# Mutating a minibinder against a Xanthomonas TIR domain

A helical methionine marked this site on a TIR domain-containing protein from Xanthomonas, with a leucine and two tryptophans extending the hydrophobic surface. All structures and binding outcomes here were computed, not measured.

Target: MTKKRAFISFDYHHDEGAKTMLAGQAKLPDSPFDFKDNSVDEHLTGDWQEKVKRRMDNVDVVIVLCGQHTHTAMGVAAELRIAKEKNKPYFLLAAYSDKTCTKPTSASETDKLYNWTWDNLKILIGGGR

Starting binder: QPPPDENYTEDELFEMFKEYLLKKFGEEFVAKRSDSDLRIMFDYLYEQTKGNPYEFFEYFLNR

Each candidate was compared with its parent, the best design up to that point. Mutations always refer to the 63-residue binder.

## K24A, F25V, F29I and K32I

Binder K24 hydrogen-bonded to the target's A95 backbone, F25 lay against target Q25 and W116, and F29 against L28 and W118. K32 had no stable contact.

The candidate ranked far worse. The binder shifted, A24 and V25 lost contact, and both isoleucines only grazed the target. The smaller side chains probably left the tryptophans poorly covered.

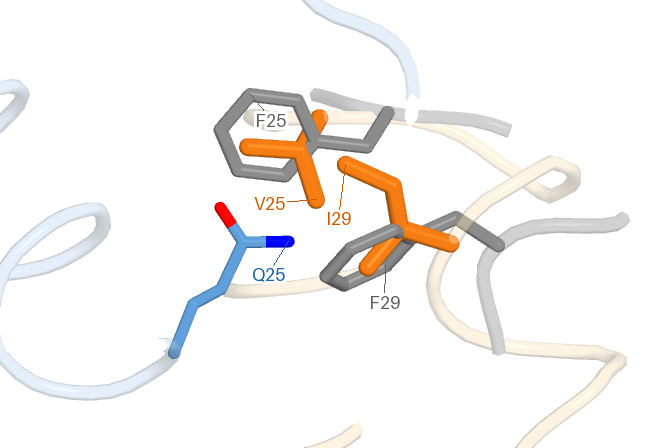
F25V and F29I near target Q25, with the parent overlaid on the new pose (old side chains gray, new orange, target blue). These views use one predicted model apiece and draw its polar contacts as dashes; the text goes by what most predictions agree on, which may be fewer bonds.

## K24Q, F29Y, K32M and L45A

Binder positions 24, 29 and 32 changed again, now alongside L45, which rested on target T20 and M21.

This was a much poorer predicted binder. In a shifted pose, Y29 hydrogen-bonded to target Q25 but no longer packed against L28, while Q24 and A45 made only marginal contact. Lost hydrophobic packing may have outweighed the new bond.

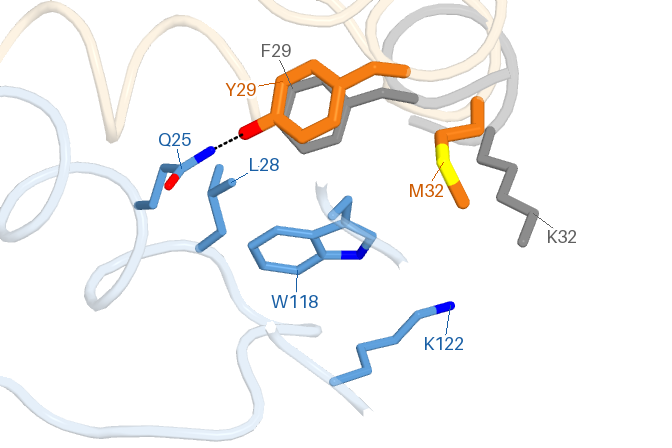
F29Y and K32M with target Q25, L28, W118 and K122.

## R33H, F60M and R63Q

The binder's loop residue R33 formed a salt bridge with target D30 and leaned on L28 and W118. Binder F60 covered target G17, T20 and M21, and R63 brushed target H14.

The candidate ranked far better and became the parent. H33 kept the arginine's partners, now hydrogen-bonding to D30. M60 had no stable contact, but Q63 bonded to the target's A18 backbone. Binder K32 also gained a salt bridge to target D119, and binder Y59 engaged target M21. These additions plausibly helped, though no mutation was tested alone.

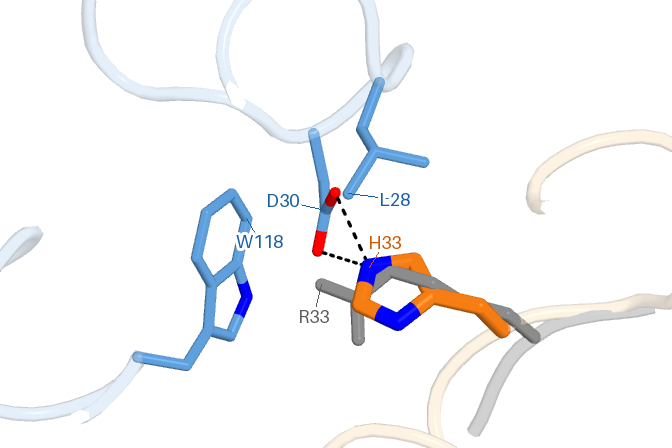
R33H with target L28, D30 and W118.

## Y20V, K24M, M41Y and Y54K

Binder Y20 touched target M21, K24 met target A95 and W116, and M41 spanned target M21, G24, Q25 and L28. Y54 had no lasting contact.

Predicted binding improved, and all four mutations were carried forward. V20 still touched target M21, and M24 packed against both M21 and W116. Y41 kept the methionine's contacts and added a hydrogen bond to the M21 backbone. A closer fit around M21 may have offset the contacts lost by binder Q63.

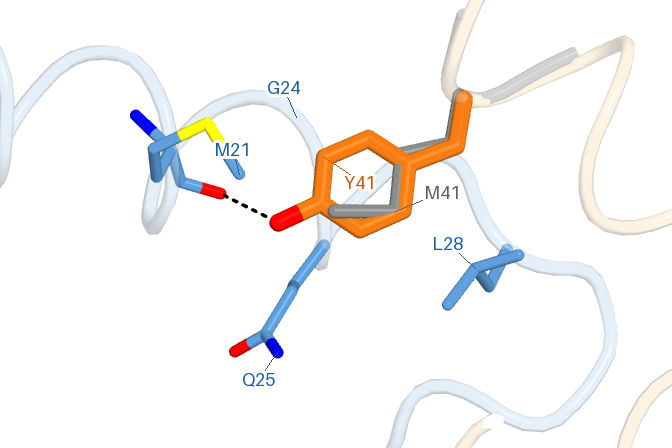
M41Y with target M21, G24, Q25 and L28.

## F25S, F29W, I40V and F56L

In the new parent, F25 and F29 covered the target tryptophans, I40 met target K27 and P29, and F56 sat on target G17, T20 and M21.

This set ranked far worse. The pose moved, and although W29 retained the phenylalanine's partners, S25 and L56 lost contact and V40 only brushed target K27. Shrinking three interface side chains probably removed too much packing.

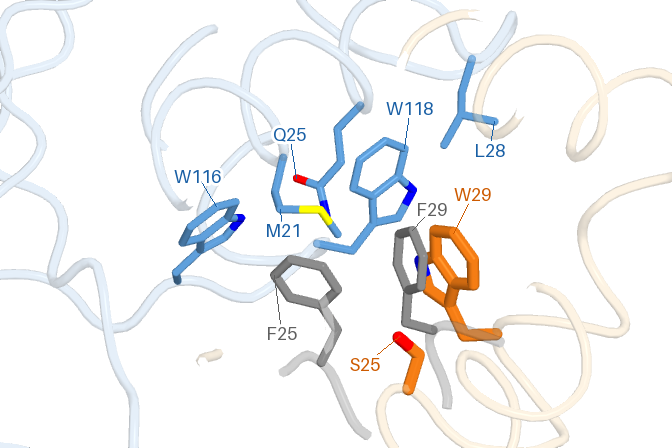
F29W and F25S with target M21, Q25, L28, W116 and W118.

## F25L, H33E, I40R and M60S

Binder H33 hydrogen-bonded to target D30 and W118, while F25, I40 and M60 touched target W116, P29 and G17, respectively.

Predicted binding fell sharply. The binder shifted, with R40 keeping its packing, L25 hardly reaching the target and S60 detached. E33 still bonded to target W118 but placed a negative charge beside D30, a likely source of repulsion.

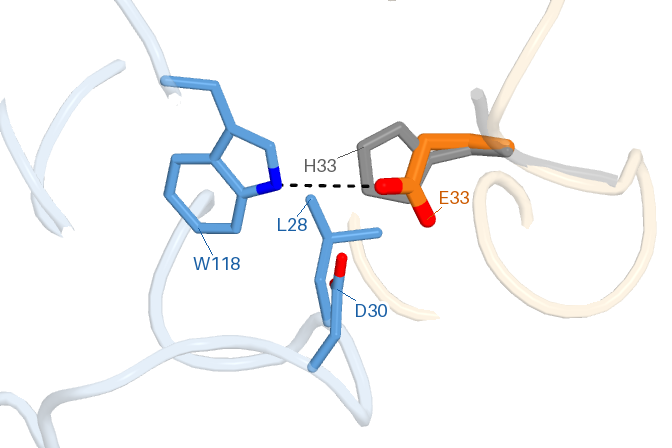
H33E with target L28, D30 and W118.

## E28R, F29N and L45F

Binder E28 sat near the similarly charged target D119. F29 covered target L28 and W118, and L45 covered target T20 and M21.

The result was a far poorer predicted binder. R28 removed the charge mismatch but only grazed D119, and F45 additionally reached target G17. However, N29 lost target L28 and binder I40 lost target K27 and P29, which probably mattered more.

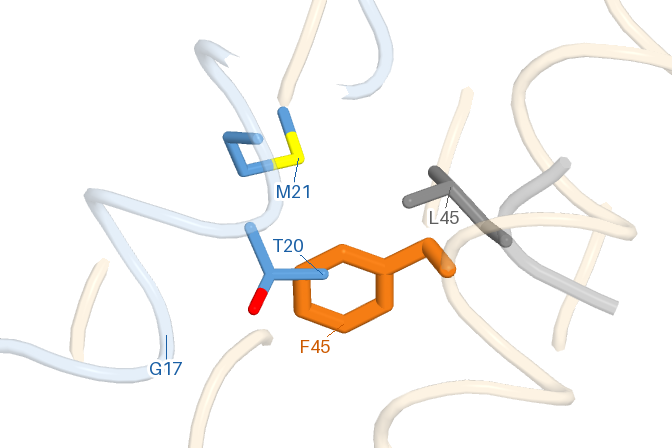
L45F with target G17, T20 and M21.

## K32I, H33V, I40Y and Y41W

Binder K32, H33 and Y41 made polar contacts with target D119, D30 and the M21 backbone, respectively. I40 rested on target K27 and P29.

This candidate ranked far worse. It could not be placed reliably on the target, so its contacts offered no explanation.

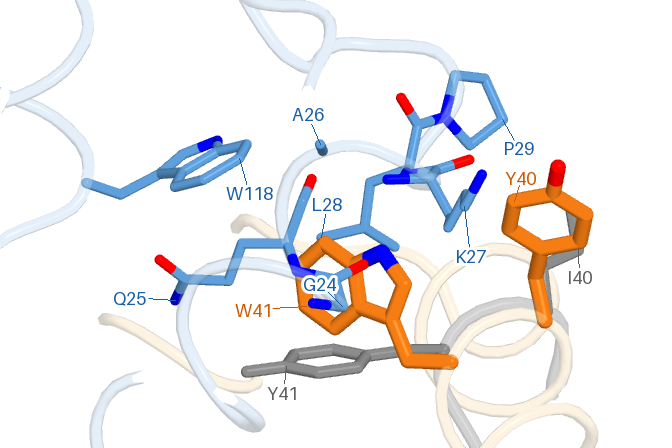
Y41W and I40Y overlaid on the parent's pose, with target G24 through P29 and W118.

## L21I, F25M, D37Q and Q48K

Binder L21 grazed target M21, while F25, D37 and Q48 lay against target W116, P29 and T20, respectively.

The ranking was about level, and the parent stayed. M25 reached target Q25, W116, T117 and W118, suggesting that a long, flexible hydrophobe could replace the ring. Q37 and K48 gave up their predecessors' packing without evident net cost.

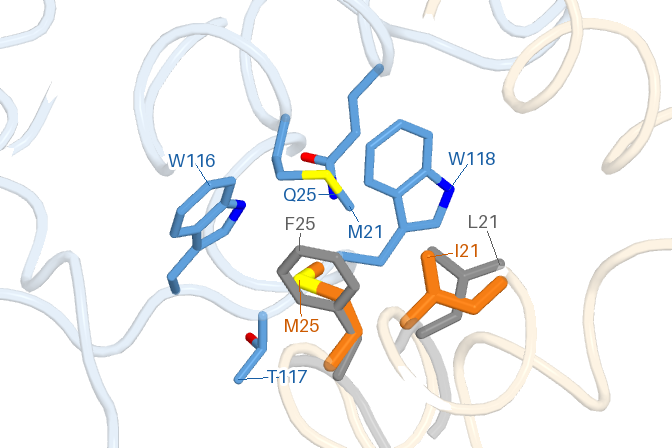
F25M and L21I with target M21, Q25, W116, T117 and W118.

## F29E, H33N and F56I

Binder F29 and H33 shared target L28 and W118, and F56 covered target G17, T20 and M21.

The candidate ranked much worse. I56 kept those contacts, but N33 only skimmed the target. E29 gained backbone hydrogen bonds while losing target L28 and approaching acidic D119, probably a poor trade on this hydrophobic patch.

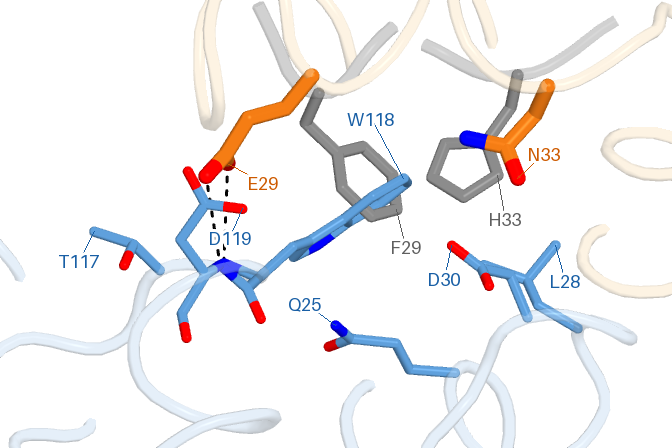
F29E and H33N with target L28, D30, W118 and D119.

## V20L, M24W and H33R

Binder V20 and M24 both touched target M21, and H33 hydrogen-bonded to target D30.

Predicted binding was essentially unchanged, so the parent was kept. L20 stayed on M21, W24 met target A18, Y96 and W116, and R33 restored the D30 salt bridge. This hinted that histidine itself was not essential to the earlier gain.

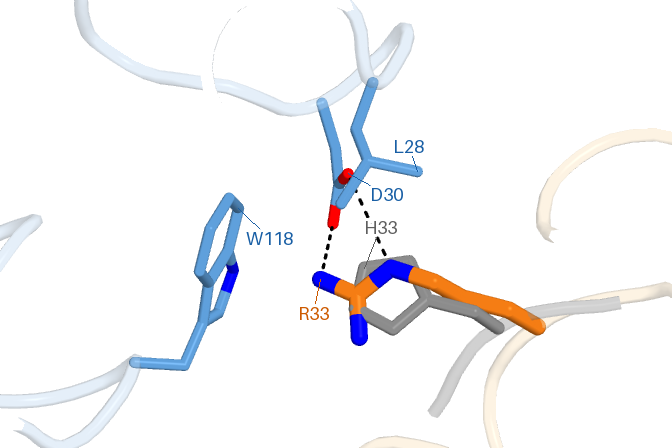
H33R with target L28, D30 and W118.

## L21V, M24Y, F29K and D37H

Binder L21 brushed target M21, while M24, F29 and D37 rested on target W116, W118 and P29, respectively.

This proved a far poorer predicted binder, and no dependable pose emerged. Burying a lysine at position 29 could have been costly, but no contacts were available to check that.

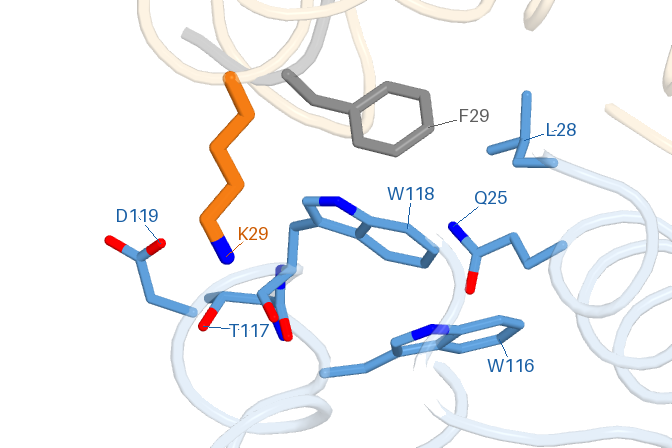
F29K overlaid on the parent's pose, with target Q25, L28 and W116 through D119.

## L21N, K23A and F25D

Binder L21 lightly touched target M21, K23 formed a salt bridge with target D98, and F25 covered target Q25 and W116.

The combination ranked far worse. N21 remained marginal, the salt bridge disappeared, and D25 turned to target T117 and the W118 backbone. Losing both a charge pair and hydrophobic cover likely hurt.

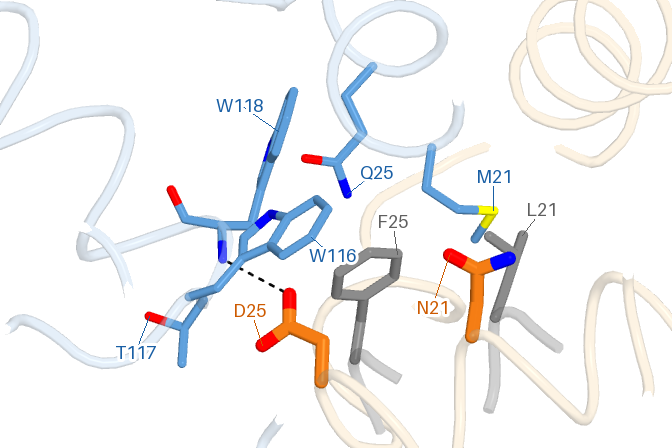
F25D and L21N with target M21, Q25, W116, T117 and W118.

## V20Y, L21W and Y41Q

Binder V20, L21 and Y41 all bordered target M21, with Y41 bonding to its backbone.

Predicted binding dropped steeply. Y20 and W21 packed against M21, but binder Q41 and M24 both lost it. The added rings apparently could not replace the parent's fit there.

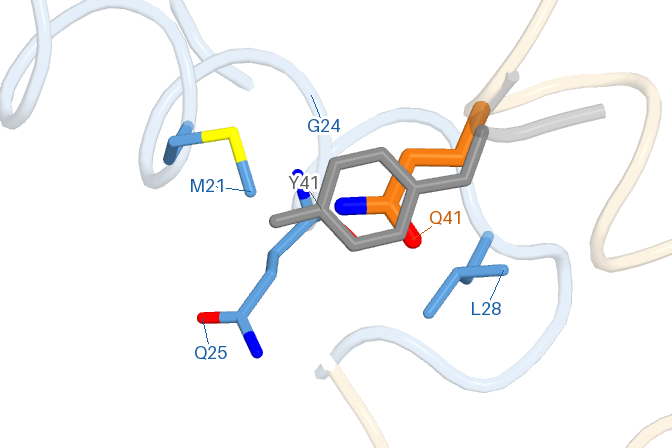
Y41Q with target M21, G24, Q25 and L28.

## A31K, S36E, Y41H and L45I

Binder A31 and S36 had no persistent contacts, whereas Y41 and L45 both engaged target M21.

The candidate roughly tied with the parent and was not adopted. K31 and E36 stayed unengaged, I45 kept the leucine's packing, and H41 bonded to the backbones of target M21 and Q25. Another hydrogen-bonding ring seemed an adequate substitute.

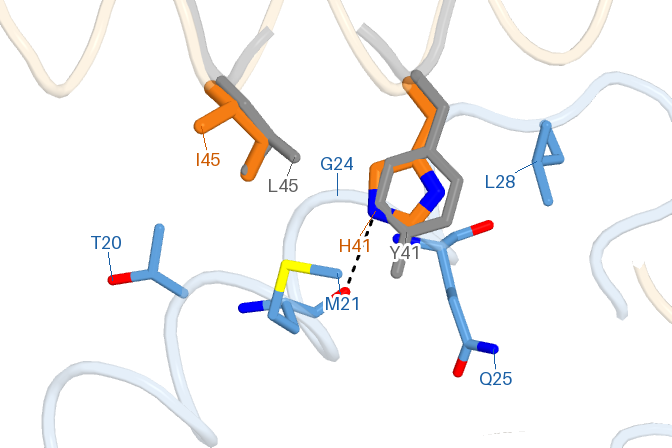
Y41H and L45I with target T20, M21, G24, Q25 and L28.

## F17A, K32Y and Y59F

Binder F17 and Y59 grazed target M21 and H14, respectively, and K32 paired with target D119.

These mutations ranked far worse. The pose shifted, Y32 settled on target W116, and A17 and F59 made no stable contact. The lost salt bridge may have contributed, and F17A might have loosened the binder's own core.

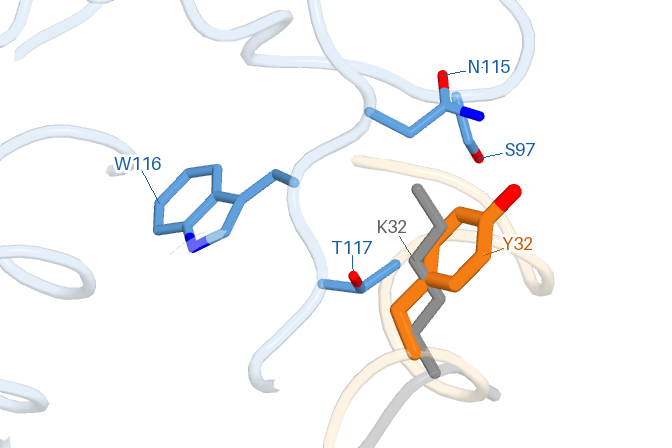
K32Y with target S97, N115, W116 and T117, the parent overlaid on the new pose.

## What the predictions favored

The best design combined R33H, F60M and R63Q with Y20V, K24M, M41Y and Y54K. It ranked far better than the start and had a confidently predicted interface.

Final binder: QPPPDENYTEDELFEMFKEVLLKMFGEEFVAKHSDSDLRIYFDYLYEQTKGNPKEFFEYMLNQ

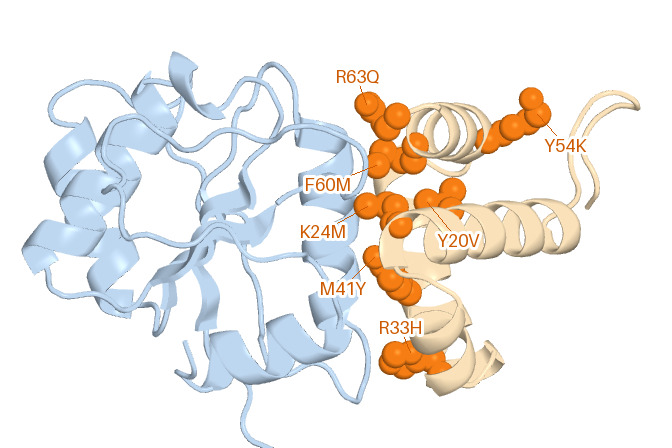
The final complex, with the target pale blue, the binder pale orange and the mutated side chains as orange spheres.

Because mutations came in groups, preferences at single positions remained inferences. The predictions favored surrounding target M21 with hydrophobic side chains at binder positions 20, 24, 45 and 56, plus tyrosine or histidine at 41 to bond to its backbone. Binder I40 and Y44 extended the packing to target K27.

Over target L28, W116 and W118, they favored phenylalanine or methionine at binder position 25 and phenylalanine at 29. Along the acidic rim, they favored histidine or arginine at 33 for target D30, and lysines at 23 and 32 for target D98 and D119.

The predictions argued against small or polar residues at 25, acids at 29 or 33, and trimming several packing side chains together. New hydrogen bonds did not rescue candidates that gave up the central hydrophobic contacts.